Client: The target is a phosphatidylethanolamine-binding protein from Pleosporales.

Target sequence: MPQDPATVKAALGELEKTGKAGLQIHFPDIVITKPGTQTIKAATQPAPFISISSRIAKSKPTKYFSMCLDLDAPLPSFNFMSPILHEMQANLTGQGEPDAEGWIKLASDDEKPIAHWAPPGPPPFSSPHRYIFMIWEQSEDLASVEIRKRLGFGETVGLRPRPRWDQDACEKKLGLGKSLGSNYFTV

Starting minibinder: MLSEEEKRELYNLLREAFKNYGFFSDSIIDFMLGILLDDVDDEDVFRYMKILRKYIEEERKRR

Co-folded model of the target and the binder:
């Protein structure tokens, strides 16, 4: 059985230790703030946007790189397809000032994500799956075309590369440092 | 080791259980099958087959 990637283990441990999310995940019908919030499949079908906590945000101008992984496919007790890549975004930047609660919306100037949002689809016979968002500082010299090249991606990423995603290799190929923050929900 | 008949049943169970999930296209189901046969202990595969059989039977009764 695949183990959670090292970055994921560290992120989940930090969330459990502190109880403090580094990100909010915004769907039209729900905003995920508390780590591990359970929601329904229908609420997660539209592509979300994320906000970063001002506690962890870097000085402007800073670009961020984000990923979403399903950790529990096809079942939490039997996760042989894990992790599954659900989204990869590059060139995210802070939009305006922090809100009253200290959150800064992120958006990308890219025409589209590196890997588009593949909506959660856990089997109905499964207990809830964990979907974790993680964020990194993106090096100023790491353009989206270079990210695609290093990962062997074309202009779009289909579904076939996403199961059994090699997170450690991805981080090495892109030269990603330590993750800045995370959050997760279950469906 | 799964027999040829058991491998065929496993494939049919995967297709039936996941047929209504767009993410689990035929190519993804083929990938799942490959992992189950090559990287997962037979005992665990048989346990997963039991789960799939139960789910499919329950879905048929709901209709």
């Amino acid at each position: 059985m695949p183990q959670d990637p090292a970055t994921v283990k560290a992120a989940l441990g930090e969330l459990e230790k502190t109880g403090k999310a580094g990100l909010q995940i915004h769907f039209p019908d729900i905003v995920i703030t508390k780590p591990g919030t359970q929601t329904i499949k229908a609420a997660t079908q539209p592509a979300p946007f994320i906000s970063i906590s001002s506690r962890i945000a870097k000085s402007k101008p800073t670009k961020y790189f984000s990923m979403c992984l399903d950790l529990d496919a096809p079942l939490p007790s039997f996760n042989f397809m894990s992790p599954i890549l659900h989204e990869m975004q590059a060139n995210l930047t802070g939009q305006g000032e922090p809100d009253a609660e200290g959150w800064i919306k992120l958006a990308s100037d890219d025409e589209k994500p590196i890997a588009h949002w593949a909506p959660p689809g856990p089997p109905p016979f499964s207990s809830p799956h964990r979907y974790i968002f993680m964020i990194w500082e993106q090096s100023e010299d790491l353009a989206s075309v270079e990210i695609r090249k290093r990962l062997g991606f074309g202009e779009t990423v289909g579904l076939r590369p996403r199961p059994r995603w090699d997170q450690d290799a991805c981080e090495k190929k892109l030269g990603l440092g330590k993750s800045l923050g995370s959050n997760y929900f279950t469906v | 080791m799964l027999s040829e008949e058991e491998k065929r049943e496993l494939y049919n169970l995967l297709r039936e259980a996941f047929k209504n999930y767009g993410f689990f296209s035929d190519s993804i189901i083929d990938f799942m099958l490959g992992i189950l046969l090559d990287d997962v202990d037979d005992e665990d595969v048989f346990r997963y087959m039991k789960i799939l059989r139960k789910y499919i039977e329950e879905e048929r009764k709901r209709r």

Consultant: Every structure and binding outcome discussed here is a computed prediction, and none is a laboratory measurement.

Client: The first step is L36->F/V45->T on the binder. What happens?

Consultant: It is a predicted loss, so the starting design remains the running best. On the binder's second helix, F36 touches the same target residues as the leucine, F78 and F80, while position 45 on the third helix stays out of the interface. Binder I28 loses target R160 and P163, and binder D44 loses target F78. The larger ring may disturb the fit, but either edit could be responsible.

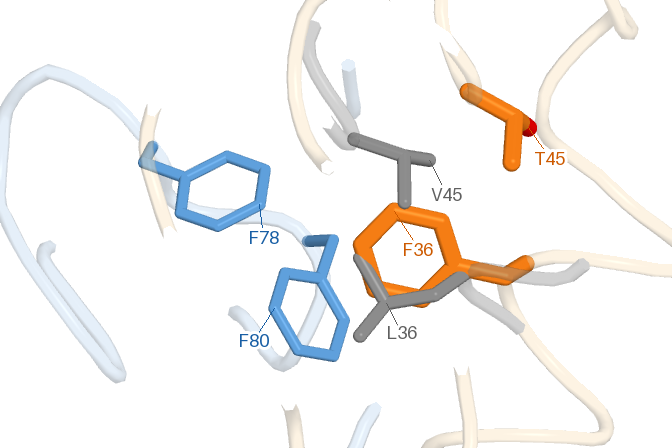
Close-up of L36->F/V45->T with target F78 and F80, showing old side chains in gray, new ones in orange and target residues in blue. The close-ups each come from a single predicted structure, whose polar contacts are dashed; the discussion ignores those that don't recur across predictions.

Client: What about M32->I/I35->W, both on the second helix?

Consultant: The predicted loss is large. Originally, binder M32 lies against target F80 and M81, and binder I35 against target F80 and R164. With both edits, the binder cannot be placed reliably, so there are no new contacts to interpret. Tryptophan may be too bulky here, though replacing a flexible methionine with a branched isoleucine could also matter.

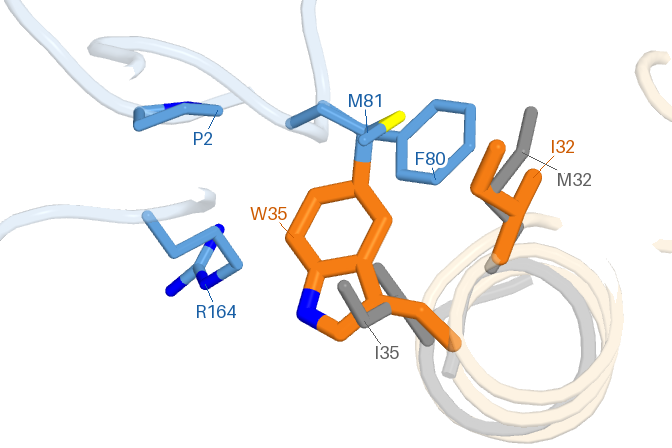
Close-up of M32->I/I35->W with target P2, F80, M81 and R164.

Client: How does Y48->F/K50->E fare?

Consultant: It outperforms the starting design in silico and becomes the running best. Binder position 48, on the third helix, meets target P74, L75, F78 and F80 with either ring, and binder V40 now reaches F80 too. Removing the hydroxyl plausibly suits such a nonpolar patch. Position 50 has no lasting contact before or after, but its charge reversal could still contribute.

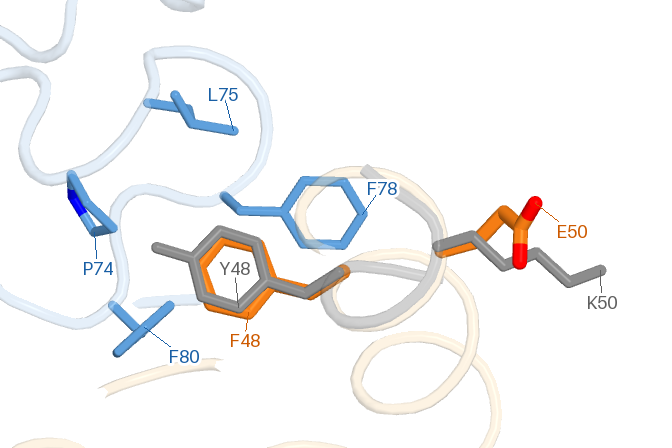
Close-up of Y48->F/K50->E with target P74, L75, F78 and F80.

Client: And M32->E/I35->G on that design?

Consultant: This is expected to be a much weaker binder. Both positions lose their hold on the target, including F80, and the binder settles differently, with its L36 meeting target R164 and its L37 meeting target F80. A charge and a missing side chain probably strip away useful hydrophobic surface, and glycine may also loosen the helix.

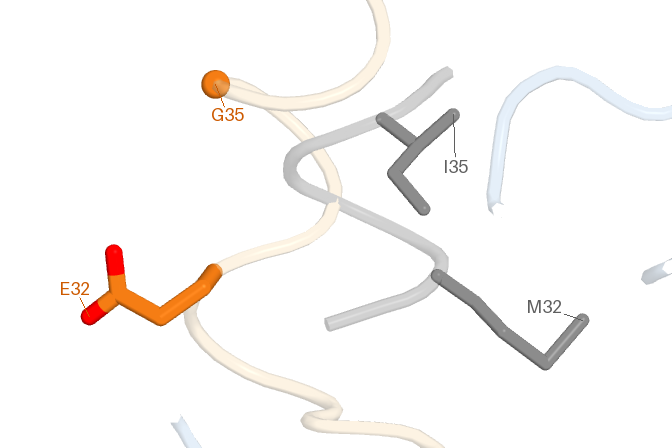
Close-up of M32->E/I35->G, with the old binder overlaid on the new pose.

Client: What does F23->M/D44->L do?

Consultant: The pair is predicted to be harmless, but it brings no gain and is not kept. In the loop after the binder's first helix, F23 touches target I84, L159 and P163, whereas methionine retains only I84. Position 44, on the third helix, touches target F78 either way. The loop may tolerate fewer contacts, or the leucine may compensate.

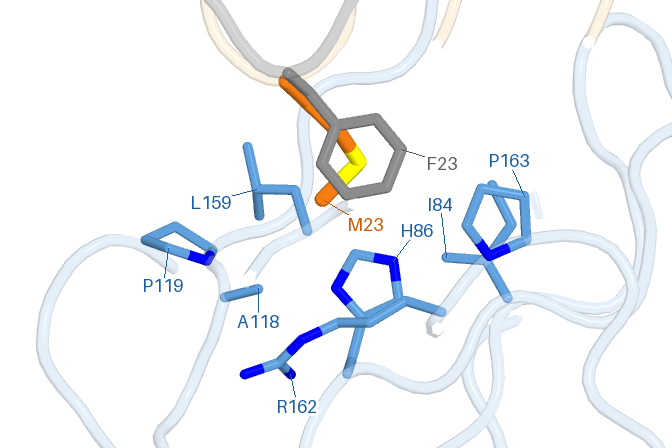
Close-up of F23->M with nearby target residues, including I84, L159 and P163.

Client: Suppose the only edit is L36->V.

Consultant: The prediction is essentially unchanged, and the running best keeps its leucine. Both side chains touch target F80, so a smaller aliphatic residue seems sufficient at this spot on the binder.

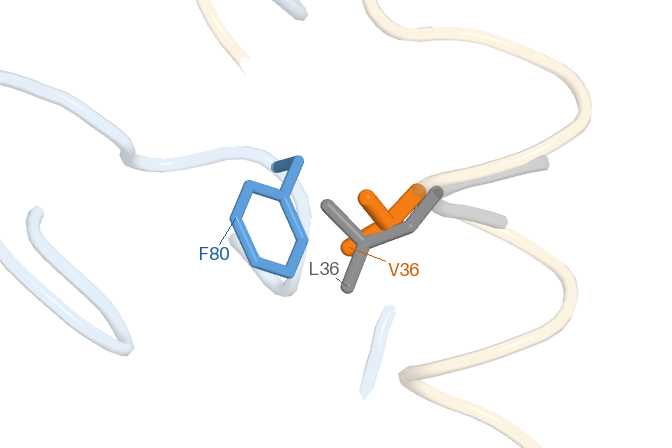
Close-up of L36->V with target F80.

Client: What about L52->F, on the third helix?

Consultant: It underperforms badly in silico. Leucine and phenylalanine both contact target F125, so the contacts do not explain the drop. The ring may be too large for the space between the binder's helices and the target.

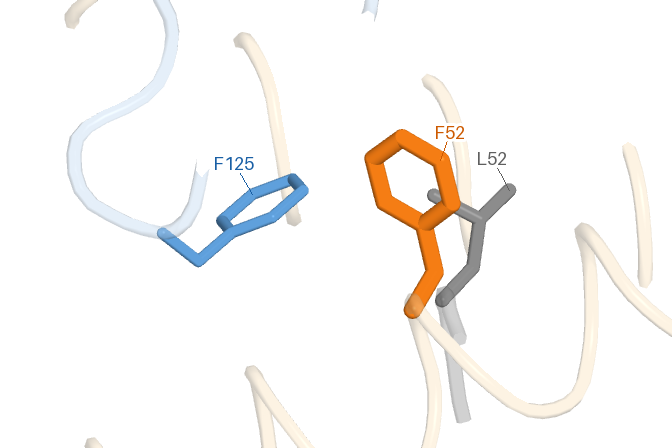
Close-up of L52->F with target F125.

Client: And I35->F by itself?

Consultant: That edit is predicted to be very harmful. The ring still meets target F80 and R164, but the salt bridge between binder D39 and R164 disappears. D39 sits one helical turn from position 35, so the added bulk may displace the arginine from its partner.

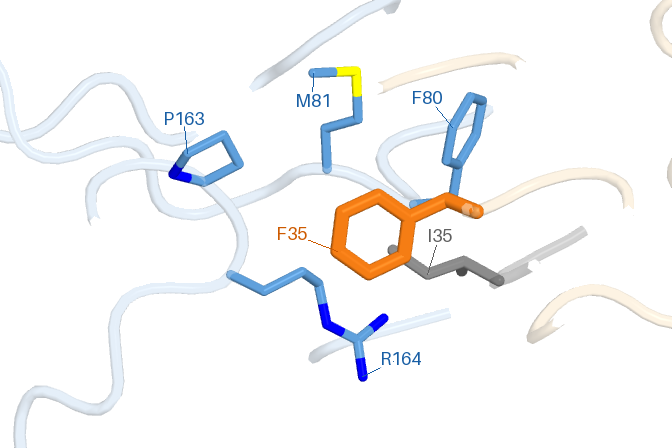
Close-up of I35->F with target F80, M81, P163 and R164.

Client: How does S27->E turn out?

Consultant: It gives a predicted gain and joins F48 and E50 in the running best. The serine, early in the binder's second helix, only grazes target R160, while the longer glutamate rests against it. No salt bridge is modelled, but a negative charge near the arginine is plausibly favorable. The gain comes despite binder V40 losing target F80.

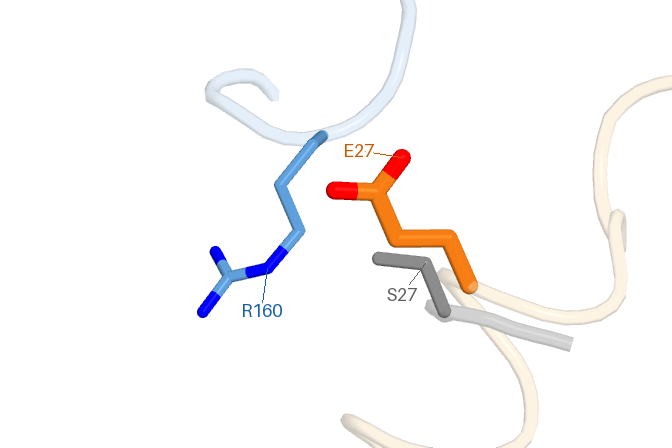
Close-up of S27->E with target R160.

Client: What comes of I28->Q/Y55->F?

Consultant: A large predicted loss. Binder I28, on the second helix, lies against target L159, R160 and P163, and glutamine trades those contacts for a hydrogen bond to the L159 backbone. Position 55, on the third helix, keeps target P124 and F125. Binder E27 even gains a salt bridge to R160. The new polar bonds may not repay the lost hydrophobic contact, although the missing tyrosine hydroxyl could also count.

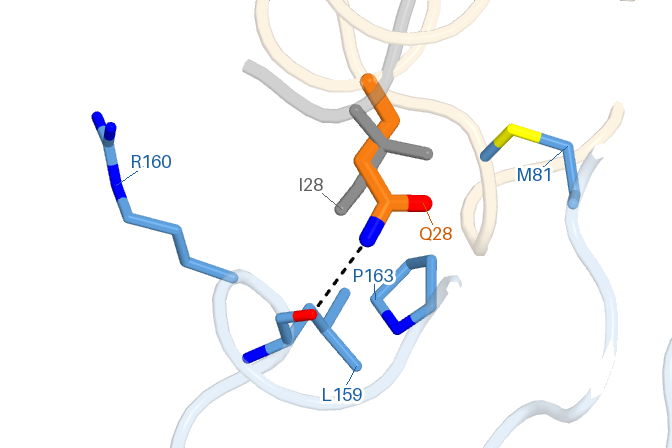
Close-up of I28->Q with target M81, L159, R160 and P163.

Client: What about F18->Y/Y55->L?

Consultant: The result is expected to be a far weaker binder. On the binder's first helix, Y18 keeps target P123 and F125 and adds P74. L55 keeps F125 but loses P124, and binder L36 and V40 both lose target F78. A hydroxyl in nonpolar surroundings at 18 or the loss of the ring at 55 could each be costly, and this step cannot separate them.

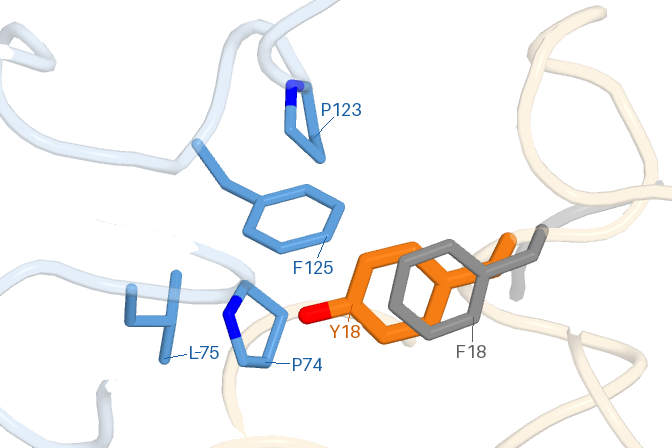
Close-up of F18->Y with target P74, L75, P123 and F125.

Client: And Y21->H/F31->D?

Consultant: Together they are predicted to be helpful, and both enter the running best. In the binder's loop, H21 touches target P124 just as tyrosine does. On the second helix, F31 lies against target R160, P163 and R164, while aspartate replaces those contacts with a salt bridge to R160. Binder I35 also picks up target M81. An acid plausibly suits this arginine-rich area better than a ring does, though the histidine may share the credit.

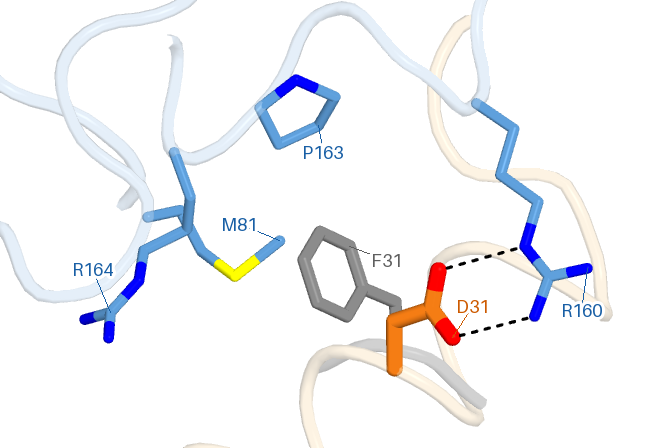
Close-up of F31->D with target M81, R160, P163 and R164.

Client: What is the outcome of F23->Y/F48->E?

Consultant: The design underperforms severely in silico, and no trustworthy bound arrangement emerges. Beforehand, binder F23 touches target I84, L159, R162 and P163, and binder F48 touches target P74, L75, F78 and F80. Putting a charge in that second, nonpolar patch is the likelier problem, but the hydroxyl at 23 cannot be cleared.

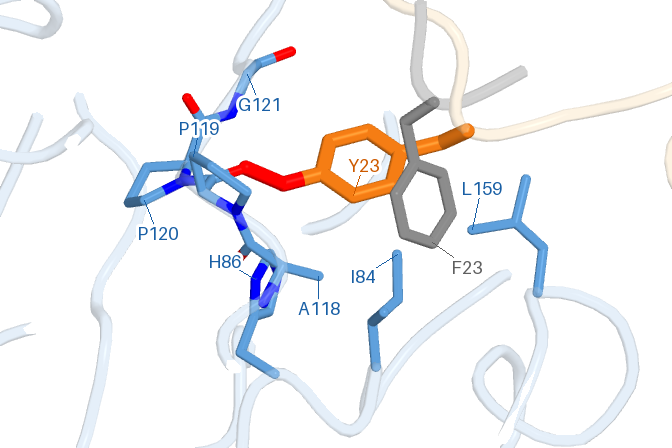
Close-up of F23->Y with nearby target residues, including I84, H86, A118 and L159.

Client: How about D39->E/R62->K?

Consultant: These are predicted to be neutral, and neither is carried forward. At the end of the binder's second helix, either acid forms the salt bridge to target R164, which suggests that the exact length matters little. Position 62, near the binder's C-terminus, stays clear of the target with either residue.

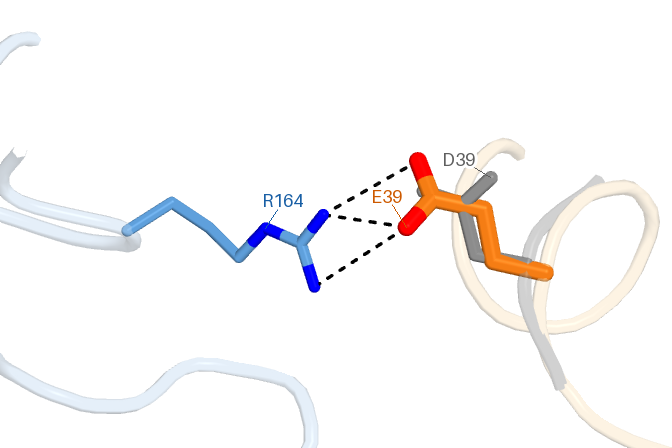
Close-up of D39->E with target R164.

Client: What does E27->L do?

Consultant: It is predicted to be harmful. Leucine still touches target R160, but it has no charge to complement the arginine, and neighboring binder I28 swaps target L159 for P163. Since glutamate also does better than serine, the negative charge probably matters more than contact alone.

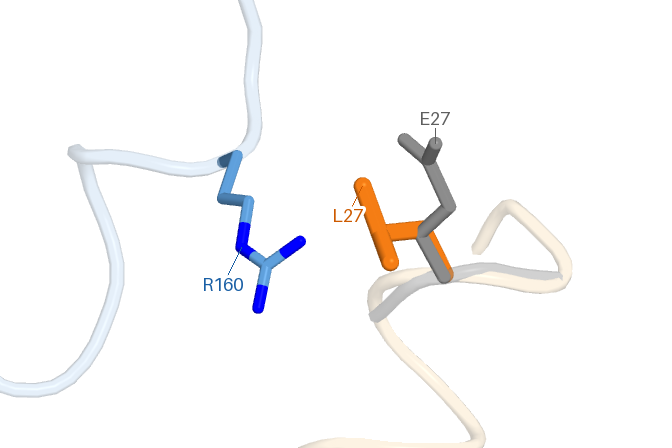
Close-up of E27->L with target R160.

Client: And I35->L/F48->Y?

Consultant: The pair brings a large predicted loss. Binder L35 keeps target F80 and R164 but loses M81. Y48 touches the same target residues as the phenylalanine, while binder F18 loses target P74 and binder R47 loses target F78. The restored hydroxyl may be unwelcome, as the earlier step suggests, and leucine may fit less well than isoleucine despite its equal size. Their shares are unknown.

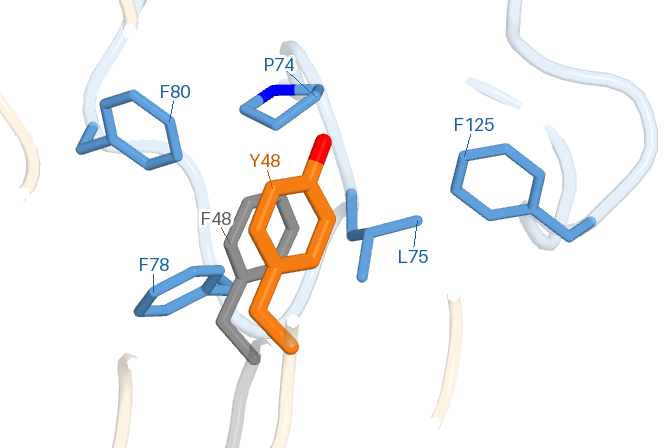
Close-up of F48->Y with target P74, L75, F78, F80 and F125.

Client: What happens with F18->Q/E27->Y?

Consultant: Predicted binding becomes much weaker. Binder F18 touches target P74, P123 and F125, and glutamine holds on to none of them. Y27 stays against target R160 but lacks the negative charge. Binder F23 also comes away from target I84, L159 and R162. Both a hydrophobic anchor and a favorable charge seem to be lost, so neither edit takes the blame alone.

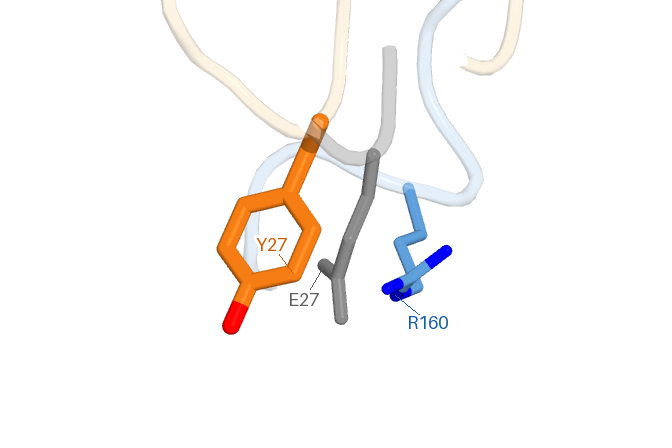
Close-up of E27->Y with target R160.

Client: What about F48->I alone?

Consultant: It falls far short of the running best in silico. Isoleucine keeps target F78 and F80 but no longer reaches P74 or L75, and new contacts from binder F23 to target H86 and A118 do not make up for it. Being hydrophobic is apparently not enough here, as the ring's reach seems necessary to span the patch.

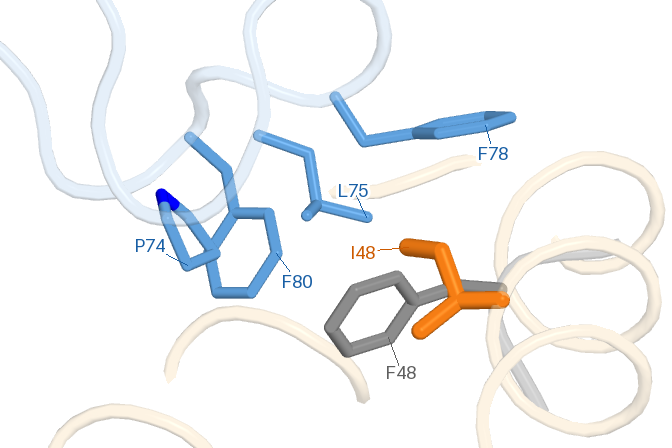
Close-up of F48->I with target P74, L75, F78 and F80.

Client: Which design comes out best overall?

Consultant: It is the one carrying Y21->H/S27->E/F31->D/Y48->F/K50->E. It is expected to be a much stronger binder than the starting design, and its interface is modelled with confidence.

Final sequence: MLSEEEKRELYNLLREAFKNHGFFSDEIIDDMLGILLDDVDDEDVFRFMEILRKYIEEERKRR

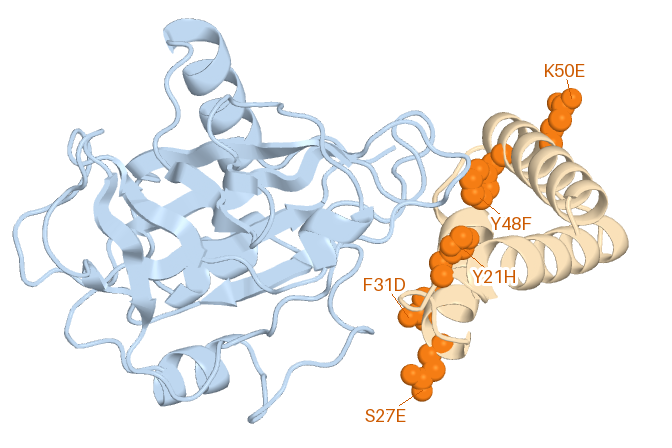
The whole final complex, with the target in pale blue, the binder in pale orange and the side chains that differ from the start as orange spheres.

Client: So what does this target want from a binder?

Consultant: The predictions favor closely fitted hydrophobic side chains against the target's loops, with acids beside its arginines. Binder F48 spans target P74, L75, F78 and F80, and a plain phenyl ring fares best among the residues tried. Binder M32 and I35 cover target F80 and M81, and every design that replaces I35 does much worse, although only phenylalanine is tried alone. Around target P123, P124 and F125, the favored binder set is F18, L52 and Y55, while binder I28 supplies nonpolar contact with target L159. The evidence for 18, 28, 32 and 55 comes only from paired edits.

For charge, the predictions favor binder E27 and D31 beside target R160, and either aspartate or glutamate at binder 39 for target R164. There is some latitude at binder 36, which accepts valine, and apparently at 23 and 44.

They disfavor aromatic bulk at binder 35 and 52, a shorter side chain at 48 and loss of the acid at 27. Designs that put polar or charged residues at the hydrophobic positions 18, 28, 32 or 48 also fare poorly, even when a new hydrogen bond forms.